Designing a minibinder for a Burkholderiales MmcQ/YjbR family DNA-binding protein

This site poses a problem of mixed chemistry. The target, an MmcQ/YjbR family DNA-binding protein from Burkholderiales, presents tryptophan, tyrosine and methionine side chains close to several lysines and an arginine. A binder has to cover the greasy surfaces while leaving the charged groups either solvated or paired.

Target sequence: MSFKALADYAMQLPGATQDVKWGADWVASVGGKMFFVGGPHPGAWTHCSFKVEQHRFLELTGLPGFAPAPYAARYHWVAVSDPKALPLAELKALVKRSHALVAAKLTKKARAGLSIDA

Starting binder, 91 residues: SNRFILFLLKLPGEPEIEGIEAEVDENDNVVKVVQVEKDDGTPQPLSPAIKAFFRSKGVKVSKDGKVDNVSLAELKAILKDAGAKVVDEED

At the outset, binder residues Leu6, Leu8, Ile17, Val36 and Lys38 gather around target Tyr71, while the binder's last strand runs past target Met34, Trp77 and several lysines. All structures and outcomes here are computed predictions, and none has been checked by experiment.

Each mutant is made from, and compared with, the working design, meaning the best binder so far. Mutations are always in the binder.

1. Q: Phe4 grazes target Tyr75, and Leu8 rests against target Trp22 and Tyr71. Would aspartate in place of Phe4, with tryptophan in place of Leu8, be expected to raise or lower binding? A: Raise it, most likely, and this mutant becomes the working design. Asp4 forms a salt bridge with target Arg74. Trp8 keeps both aromatic partners, reaches target Met34 and Val37, and hydrogen-bonds to the backbone of target Pro70. Binder Asp88 also gains a salt bridge with target Lys105. Charge pairing and the broad indole ring may both help, but their shares cannot be separated.

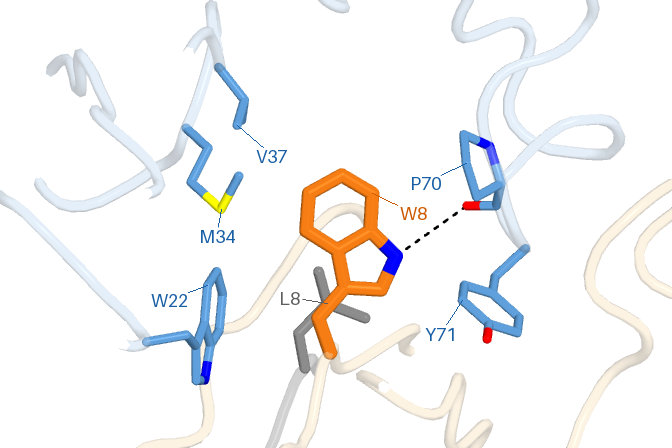
Tryptophan (orange) in place of Leu8 (gray), with target Trp22, Met34, Val37, Pro70 and Tyr71 (blue). Only one of the repeated predictions is pictured each time, with dashes for its possible hydrogen bonds; a bond that most other predictions lack is treated as absent in the text.

2. Q: Lys85 lies against target Lys21, Trp22 and Met34. Glu89 pairs with target Lys33, and its backbone hydrogen-bonds to target Lys105. Does phenylalanine in place of Lys85, with tyrosine in place of Glu89, favour or disfavour binding? A: It is predicted to disfavour binding. Phe85 adds contact with target Val27, and Tyr89 lies against target Lys33 and Lys105. Binder Glu90 gains a salt bridge with target Arg74, but the one at position 89 disappears and binder Val87 leaves target Trp77. These losses may outweigh the gains.

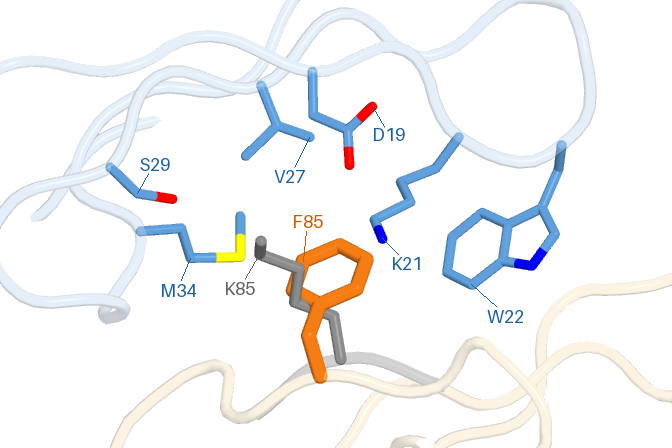
Phenylalanine in place of Lys85, with target Lys21, Trp22, Val27 and Met34.

3. Q: Ile17 touches target Trp22 and makes a backbone hydrogen bond to target Tyr71, while Glu90 rests on target Tyr75. What follows from proline in place of Ile17 and phenylalanine in place of Glu90? A: Greatly reduced binding is predicted. The model finds no reliable arrangement for the complex, so no contacts are available to explain the loss.

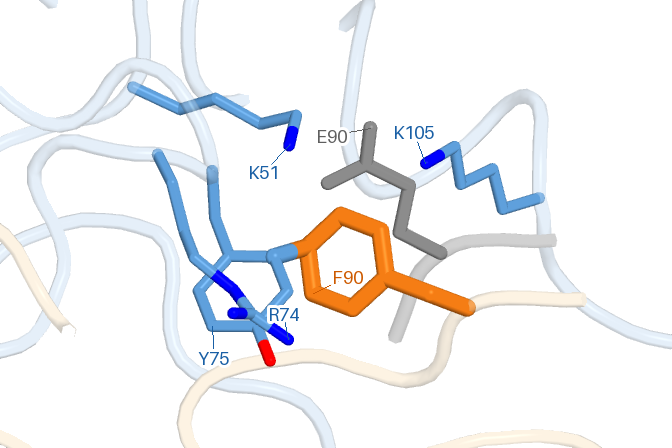
Phenylalanine in place of Glu90, with target Lys51, Arg74, Tyr75 and Lys105.

4. Q: In a binder loop, Glu14 has no lasting target contact, while Ile17 meets target Trp22 and Tyr71. Would arginine in place of Glu14, with proline in place of Ile17, be expected to raise or lower binding? A: Lower it, most likely. Pro17 keeps both contacts, but binder Gly83 loses its backbone hydrogen bond to target Trp22, and binder Val87 leaves target Trp77. One or both mutations may subtly alter how the binder sits.

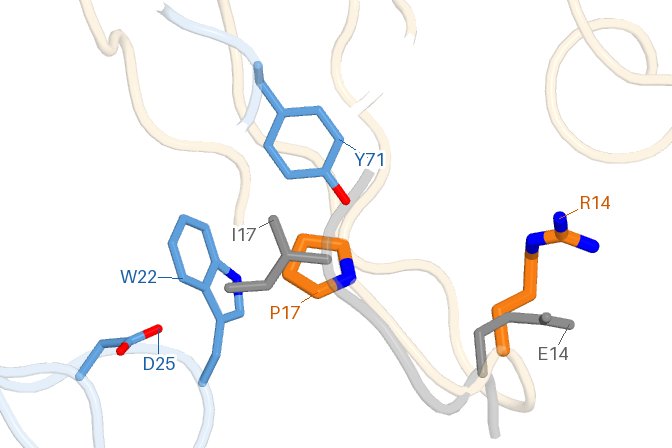
Proline in place of Ile17 and arginine in place of Glu14, with target Trp22, Asp25 and Tyr71.

5. Q: Val36, on the third strand, touches target Tyr71, and Glu90 touches target Tyr75. Does tryptophan in place of Val36, with lysine in place of Glu90, favour or disfavour binding? A: It strongly disfavours predicted binding. The binder shifts, bringing Trp36 against target Trp22 and Met34, and Lys90 against Trp22 and into a salt bridge with target Asp25. Added bulk or reversed charge probably unsettles the original fit.

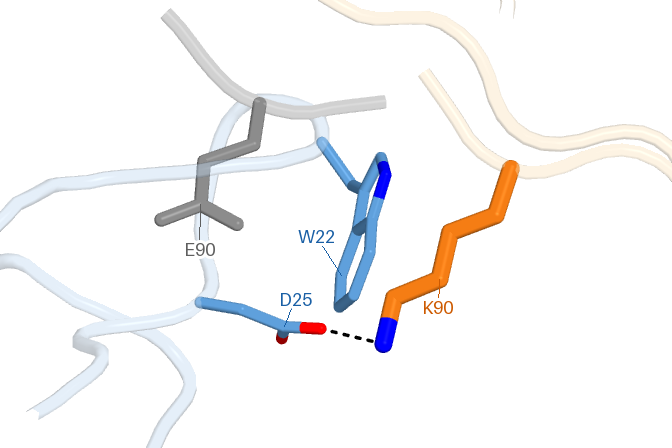
Lysine in place of Glu90, with target Trp22 and Asp25, the working design overlaid on the mutant's pose.

6. Q: Asp88 pairs with target Lys51 and Lys105, touches target Tyr75 and hydrogen-bonds to target Trp77. Glu89 pairs with target Lys33. What is the consequence of glutamine in place of Asp88 and tryptophan in place of Glu89? A: Much weaker predicted binding, with no dependable placement on the target. The likely cause is the removal of two acids facing a cluster of lysines.

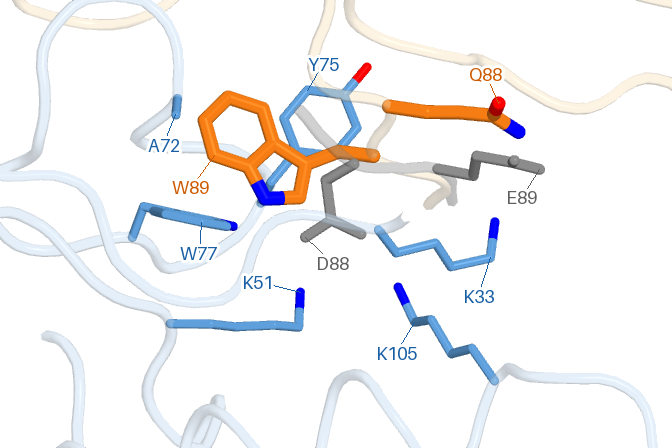
Glutamine in place of Asp88 and tryptophan in place of Glu89, overlaid on the working design's pose, with target Lys33, Lys51, Trp77 and Lys105.

7. Q: Glu37, on the third strand, only brushes target Tyr71. Would tryptophan in place of Glu37 be expected to raise or lower binding? A: Lower it sharply, most likely. The binder's position becomes uncertain, which such a slight original contact does not explain.

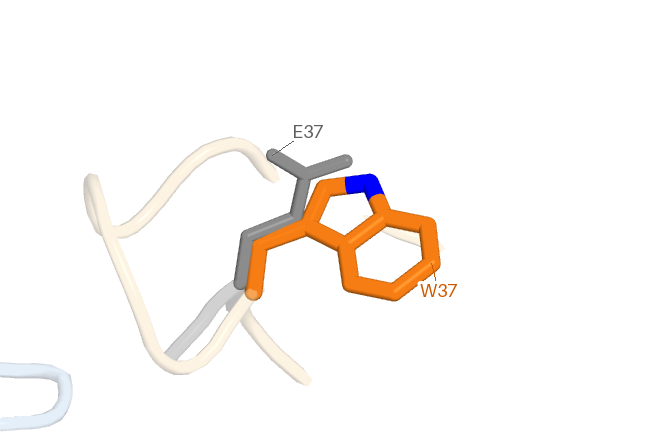
Tryptophan in place of Glu37, with no target residue near enough to draw.

8. Q: Loop residue Lys10 leans on target Trp22, and Glu18, on the second strand, skims target Tyr71. Does valine in place of Lys10, with phenylalanine in place of Glu18, favour or disfavour binding? A: It disfavours binding in the model. Val10 still touches Trp22, Phe18 finds no steady partner, and binder Gly83 loses its hydrogen bond to Trp22. The added hydrophobic surface apparently offers nothing to offset that loss.

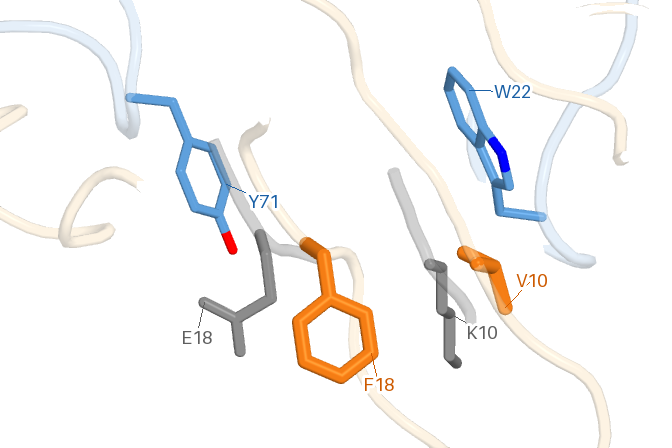
Valine in place of Lys10 and phenylalanine in place of Glu18, with target Trp22 and Tyr71.

9. Q: Lys10 contacts target Trp22, while Gly19, on the second strand, scarcely reaches target Tyr71. What follows from proline in place of Lys10 and alanine in place of Gly19? A: A large drop in predicted binding, without a trustworthy model of the complex. Both mutations restrict backbone freedom, which could distort the segment facing these two rings.

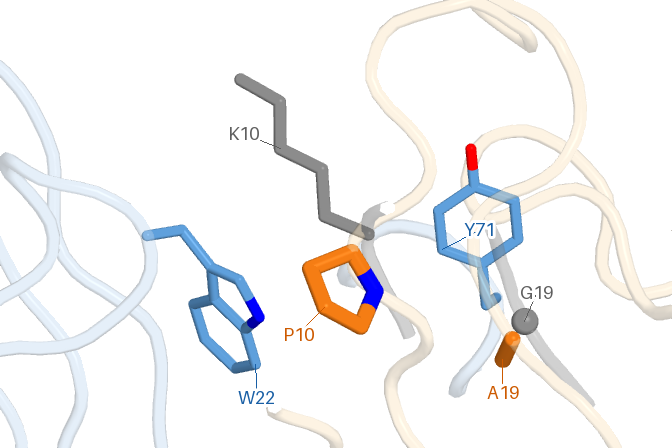
Proline in place of Lys10 and alanine in place of Gly19, overlaid on the working design's pose, with target Trp22 and Tyr71.

10. Q: Glu14 has no regular target partner, and Lys85 meets target Lys21, Trp22 and Met34. Would glutamine in place of Glu14, with proline in place of Lys85, be expected to raise or lower binding? A: Neither; predicted binding is about the same, so the working design stays. Pro85 keeps Lys21 and Trp22 but not Met34. Target Trp22 gains a backbone hydrogen bond from binder Trp8 and loses contact with binder Lys10. These changes may cancel.

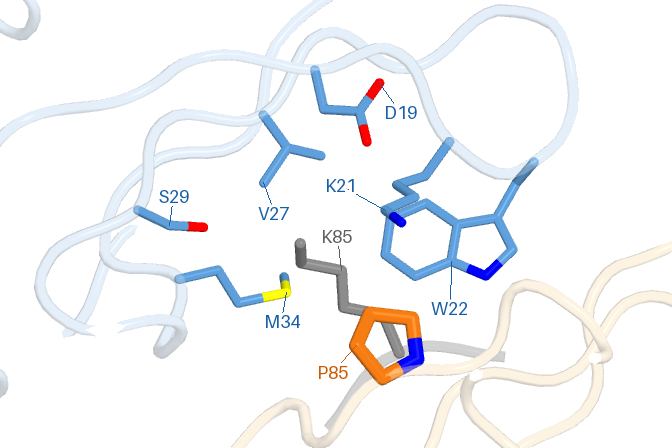
Proline in place of Lys85, with target Lys21, Trp22 and Met34.

11. Q: Gly41, on the fourth strand, grazes target Tyr71 and Arg74. Asp88 engages target Lys51, Tyr75, Trp77 and Lys105. Does tyrosine in place of Gly41, with glutamine in place of Asp88, favour or disfavour binding? A: It heavily disfavours computed binding, and no convincing complex emerges. Neutral glutamine cannot replace aspartate's salt bridges, though a large ring at position 41 could also be responsible.

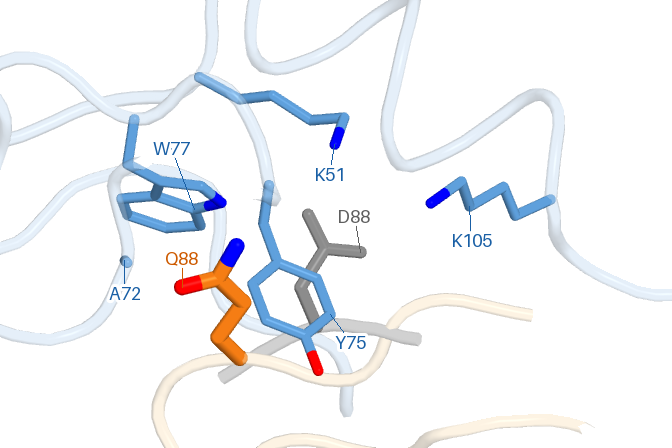
Glutamine in place of Asp88, overlaid on the working design's pose, with target Lys51, Tyr75, Trp77 and Lys105.

12. Q: Ile17 contacts target Trp22 and Tyr71, and Gly41 lies just within reach of target Tyr71 and Arg74. What is the consequence of methionine in place of Ile17 and tryptophan in place of Gly41? A: Greatly reduced binding is expected, and the binder cannot be placed reliably. Position 41 may lack room for a ring, although neither aromatic mutation there is tested alone.

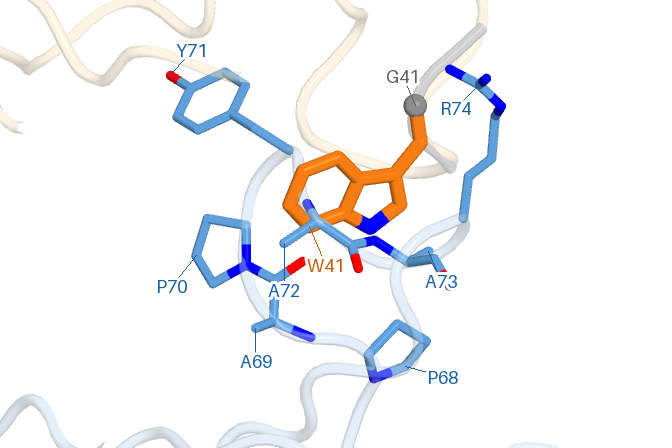
Tryptophan in place of Gly41, overlaid on the working design's pose, with target Pro68 through Arg74.

13. Q: Binder Glu21, on the second strand, forms a salt bridge with target Arg74 and a hydrogen bond with target Tyr75. Would tryptophan in place of Glu21 be expected to raise or lower binding? A: Lower it greatly, most likely. No well-defined complex is found. This single mutation suggests that the carboxylate's two interactions matter, although the bulk of the indole may add to the damage.

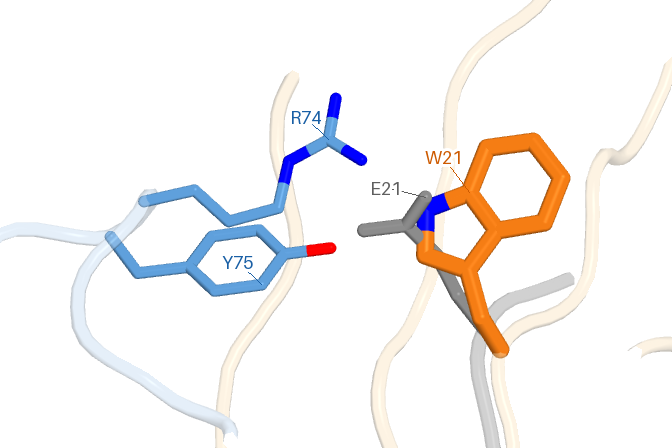
Tryptophan in place of Glu21, with target Arg74 and Tyr75.

14. Q: Lys10 rests against target Trp22, and Glu90 against target Tyr75. Does valine in place of Lys10, with tryptophan in place of Glu90, favour or disfavour binding? A: It is predicted to disfavour binding strongly, leaving the binder's placement unresolved. Val10 also appears in the milder loss of mutant 8, so suspicion falls on the ring at position 90, without proof.

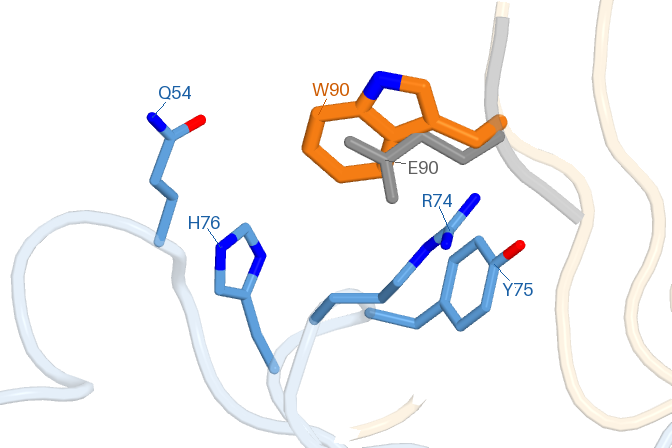
Tryptophan in place of Glu90, with target Gln54, Arg74, Tyr75 and His76.

15. Q: Asp81, on the second helix, has no lasting target contact, and Glu90 touches target Tyr75. What follows from glutamate in place of Asp81 and glutamine in place of Glu90? A: Enhanced binding is predicted, and both mutations join the working design. Glu81 still lacks a partner. Gln90 keeps Tyr75 and hydrogen-bonds to the backbone of target Arg74, while the backbone of binder Gly41 also bonds to Arg74. An amide can donate a hydrogen bond where a carboxylate cannot, which may help, but the Gln90 bond comes and goes between models and Glu81 could contribute.

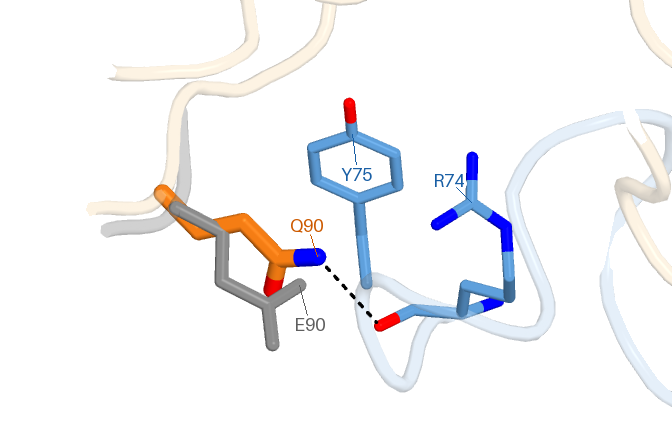
Glutamine in place of Glu90, with target Arg74 and Tyr75.

16. Q: Lys85, on the last strand, lies along target Lys21, Trp22 and Met34. Would alanine in place of Lys85 be expected to raise or lower binding? A: Raise it, most likely, and the mutation is carried forward. Ala85 keeps Lys21 and Trp22 and gives up Met34. Removing a flexible, positive side chain beside a target lysine plausibly helps. Phenylalanine and proline remove that charge too, but their shapes or accompanying mutations may mask the benefit.

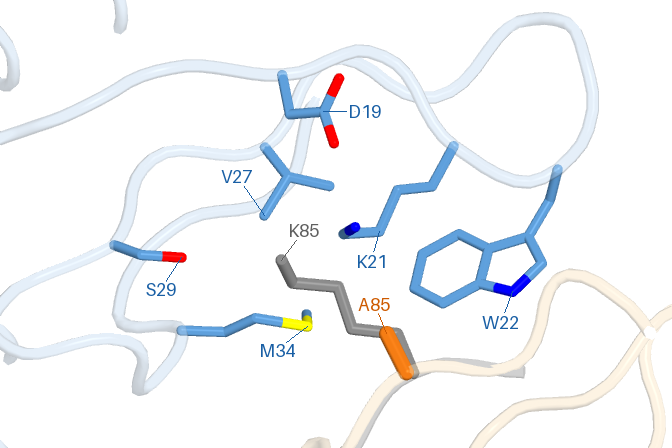
Alanine in place of Lys85, with target Lys21, Trp22 and Met34.

17. Q: Gly41 lightly touches target Tyr71 and Arg74. Does arginine in place of Gly41 favour or disfavour binding? A: It disfavours modelled binding. Arg41 makes no stable target contact, and binder Trp8 loses its hydrogen bond to the backbone of target Pro70. Together with the tyrosine and tryptophan mutants, this suggests that large side chains here disturb the fit.

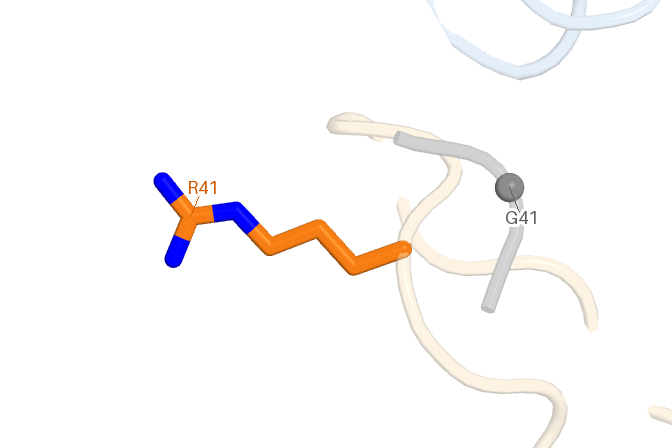
Arginine in place of Gly41, the working design overlaid on the mutant's pose, with no target residue near enough to draw.

18. Q: Glu89 forms a salt bridge with target Lys33 and a backbone hydrogen bond to target Lys105. What is the consequence of tyrosine in place of Glu89 alone? A: Reduced binding is predicted. Tyr89 adds packing and a hydrogen bond with Lys105, but the salt bridge is gone. Despite small gains at binder Asp88 and Gln90, binder Val87 leaves target Met34, and binder Lys76 now sits near target Lys33. The acid probably both pairs with Lys33 and eases this repulsion.

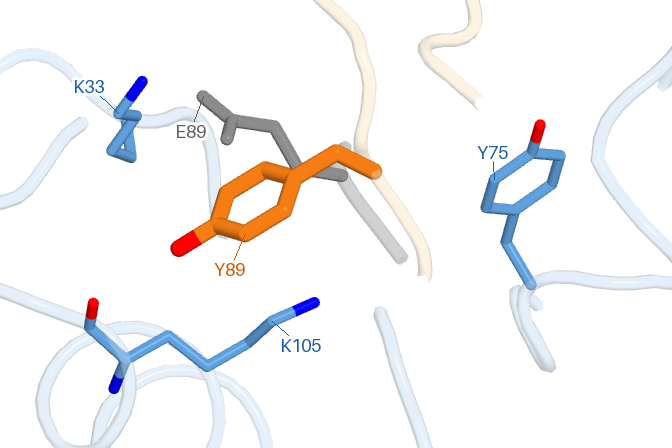
Tyrosine in place of Glu89, with target Lys33, Tyr75 and Lys105.

19. Q: Val36 sits against target Tyr71, and Gln90 against target Tyr75. Would tryptophan in place of Val36, with alanine in place of Gln90, be expected to raise or lower binding? A: Lower it, most likely. Trp36 trades Tyr71 for target Arg74, while Ala90 still touches Tyr75. Poorer packing around Tyr71, loss of the amide, or both could be responsible.

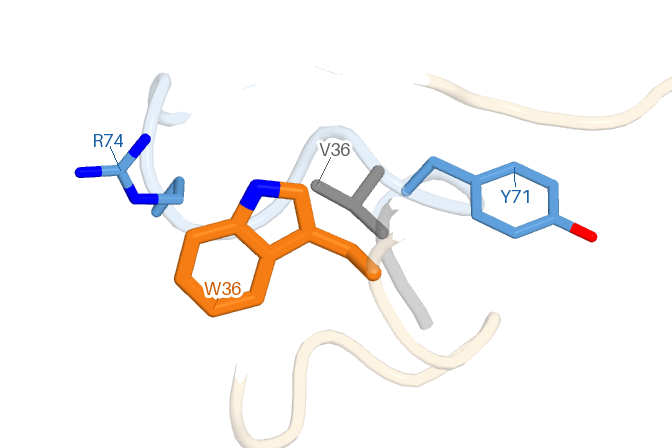
Tryptophan in place of Val36, with target Tyr71 and Arg74.

The best design overall is mutant 16, which differs from the start at Asp4, Trp8, Glu81, Ala85 and Gln90. It is predicted to bind far better than the starting binder, and its interface is modelled with confidence.

Final sequence: SNRDILFWLKLPGEPEIEGIEAEVDENDNVVKVVQVEKDDGTPQPLSPAIKAFFRSKGVKVSKDGKVDNVSLAELKAILKEAGAAVVDEQD

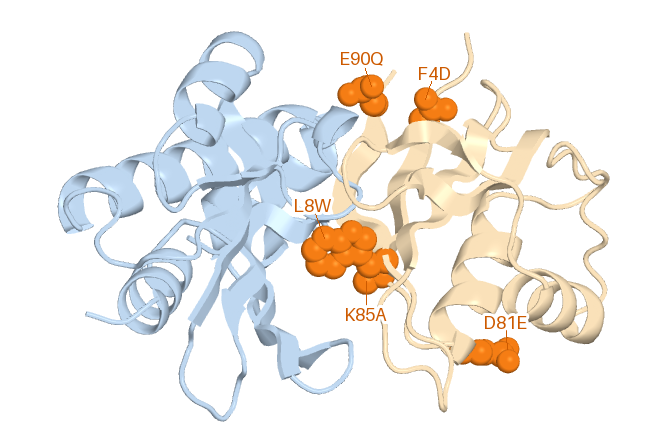
The final complex, with the target pale blue, the binder pale orange and side chains that differ from the start as orange spheres.

The predictions favour a binder that covers the target's aromatic rings and meets its positive charges with acids. Binder Trp8 spans target Trp22 and Tyr71, supported by Leu6, Ile17, Val36 and the long side chains of Lys10 and Lys38. Binder Val87 covers target Met34 and Trp77. Among the binder's acids, Asp4 and Glu21 pair with target Arg74, Asp88 with target Lys51 and Lys105, and Glu89 with target Lys33. Small, neutral alanine suits binder position 85, glycine suits 41, and the best design has glutamine at 90.

The predictions discourage giving up the acids at binder positions 21, 88 and 89, or adding bulk at 36, 37, 41 and 90. Mutants with proline at 10 or 17 also fare poorly, though several of these warnings rest on paired mutations. Of all the new aromatic rings tried, only Trp8 appears in an improved design, where it extends an existing hydrophobic contact and adds a hydrogen bond.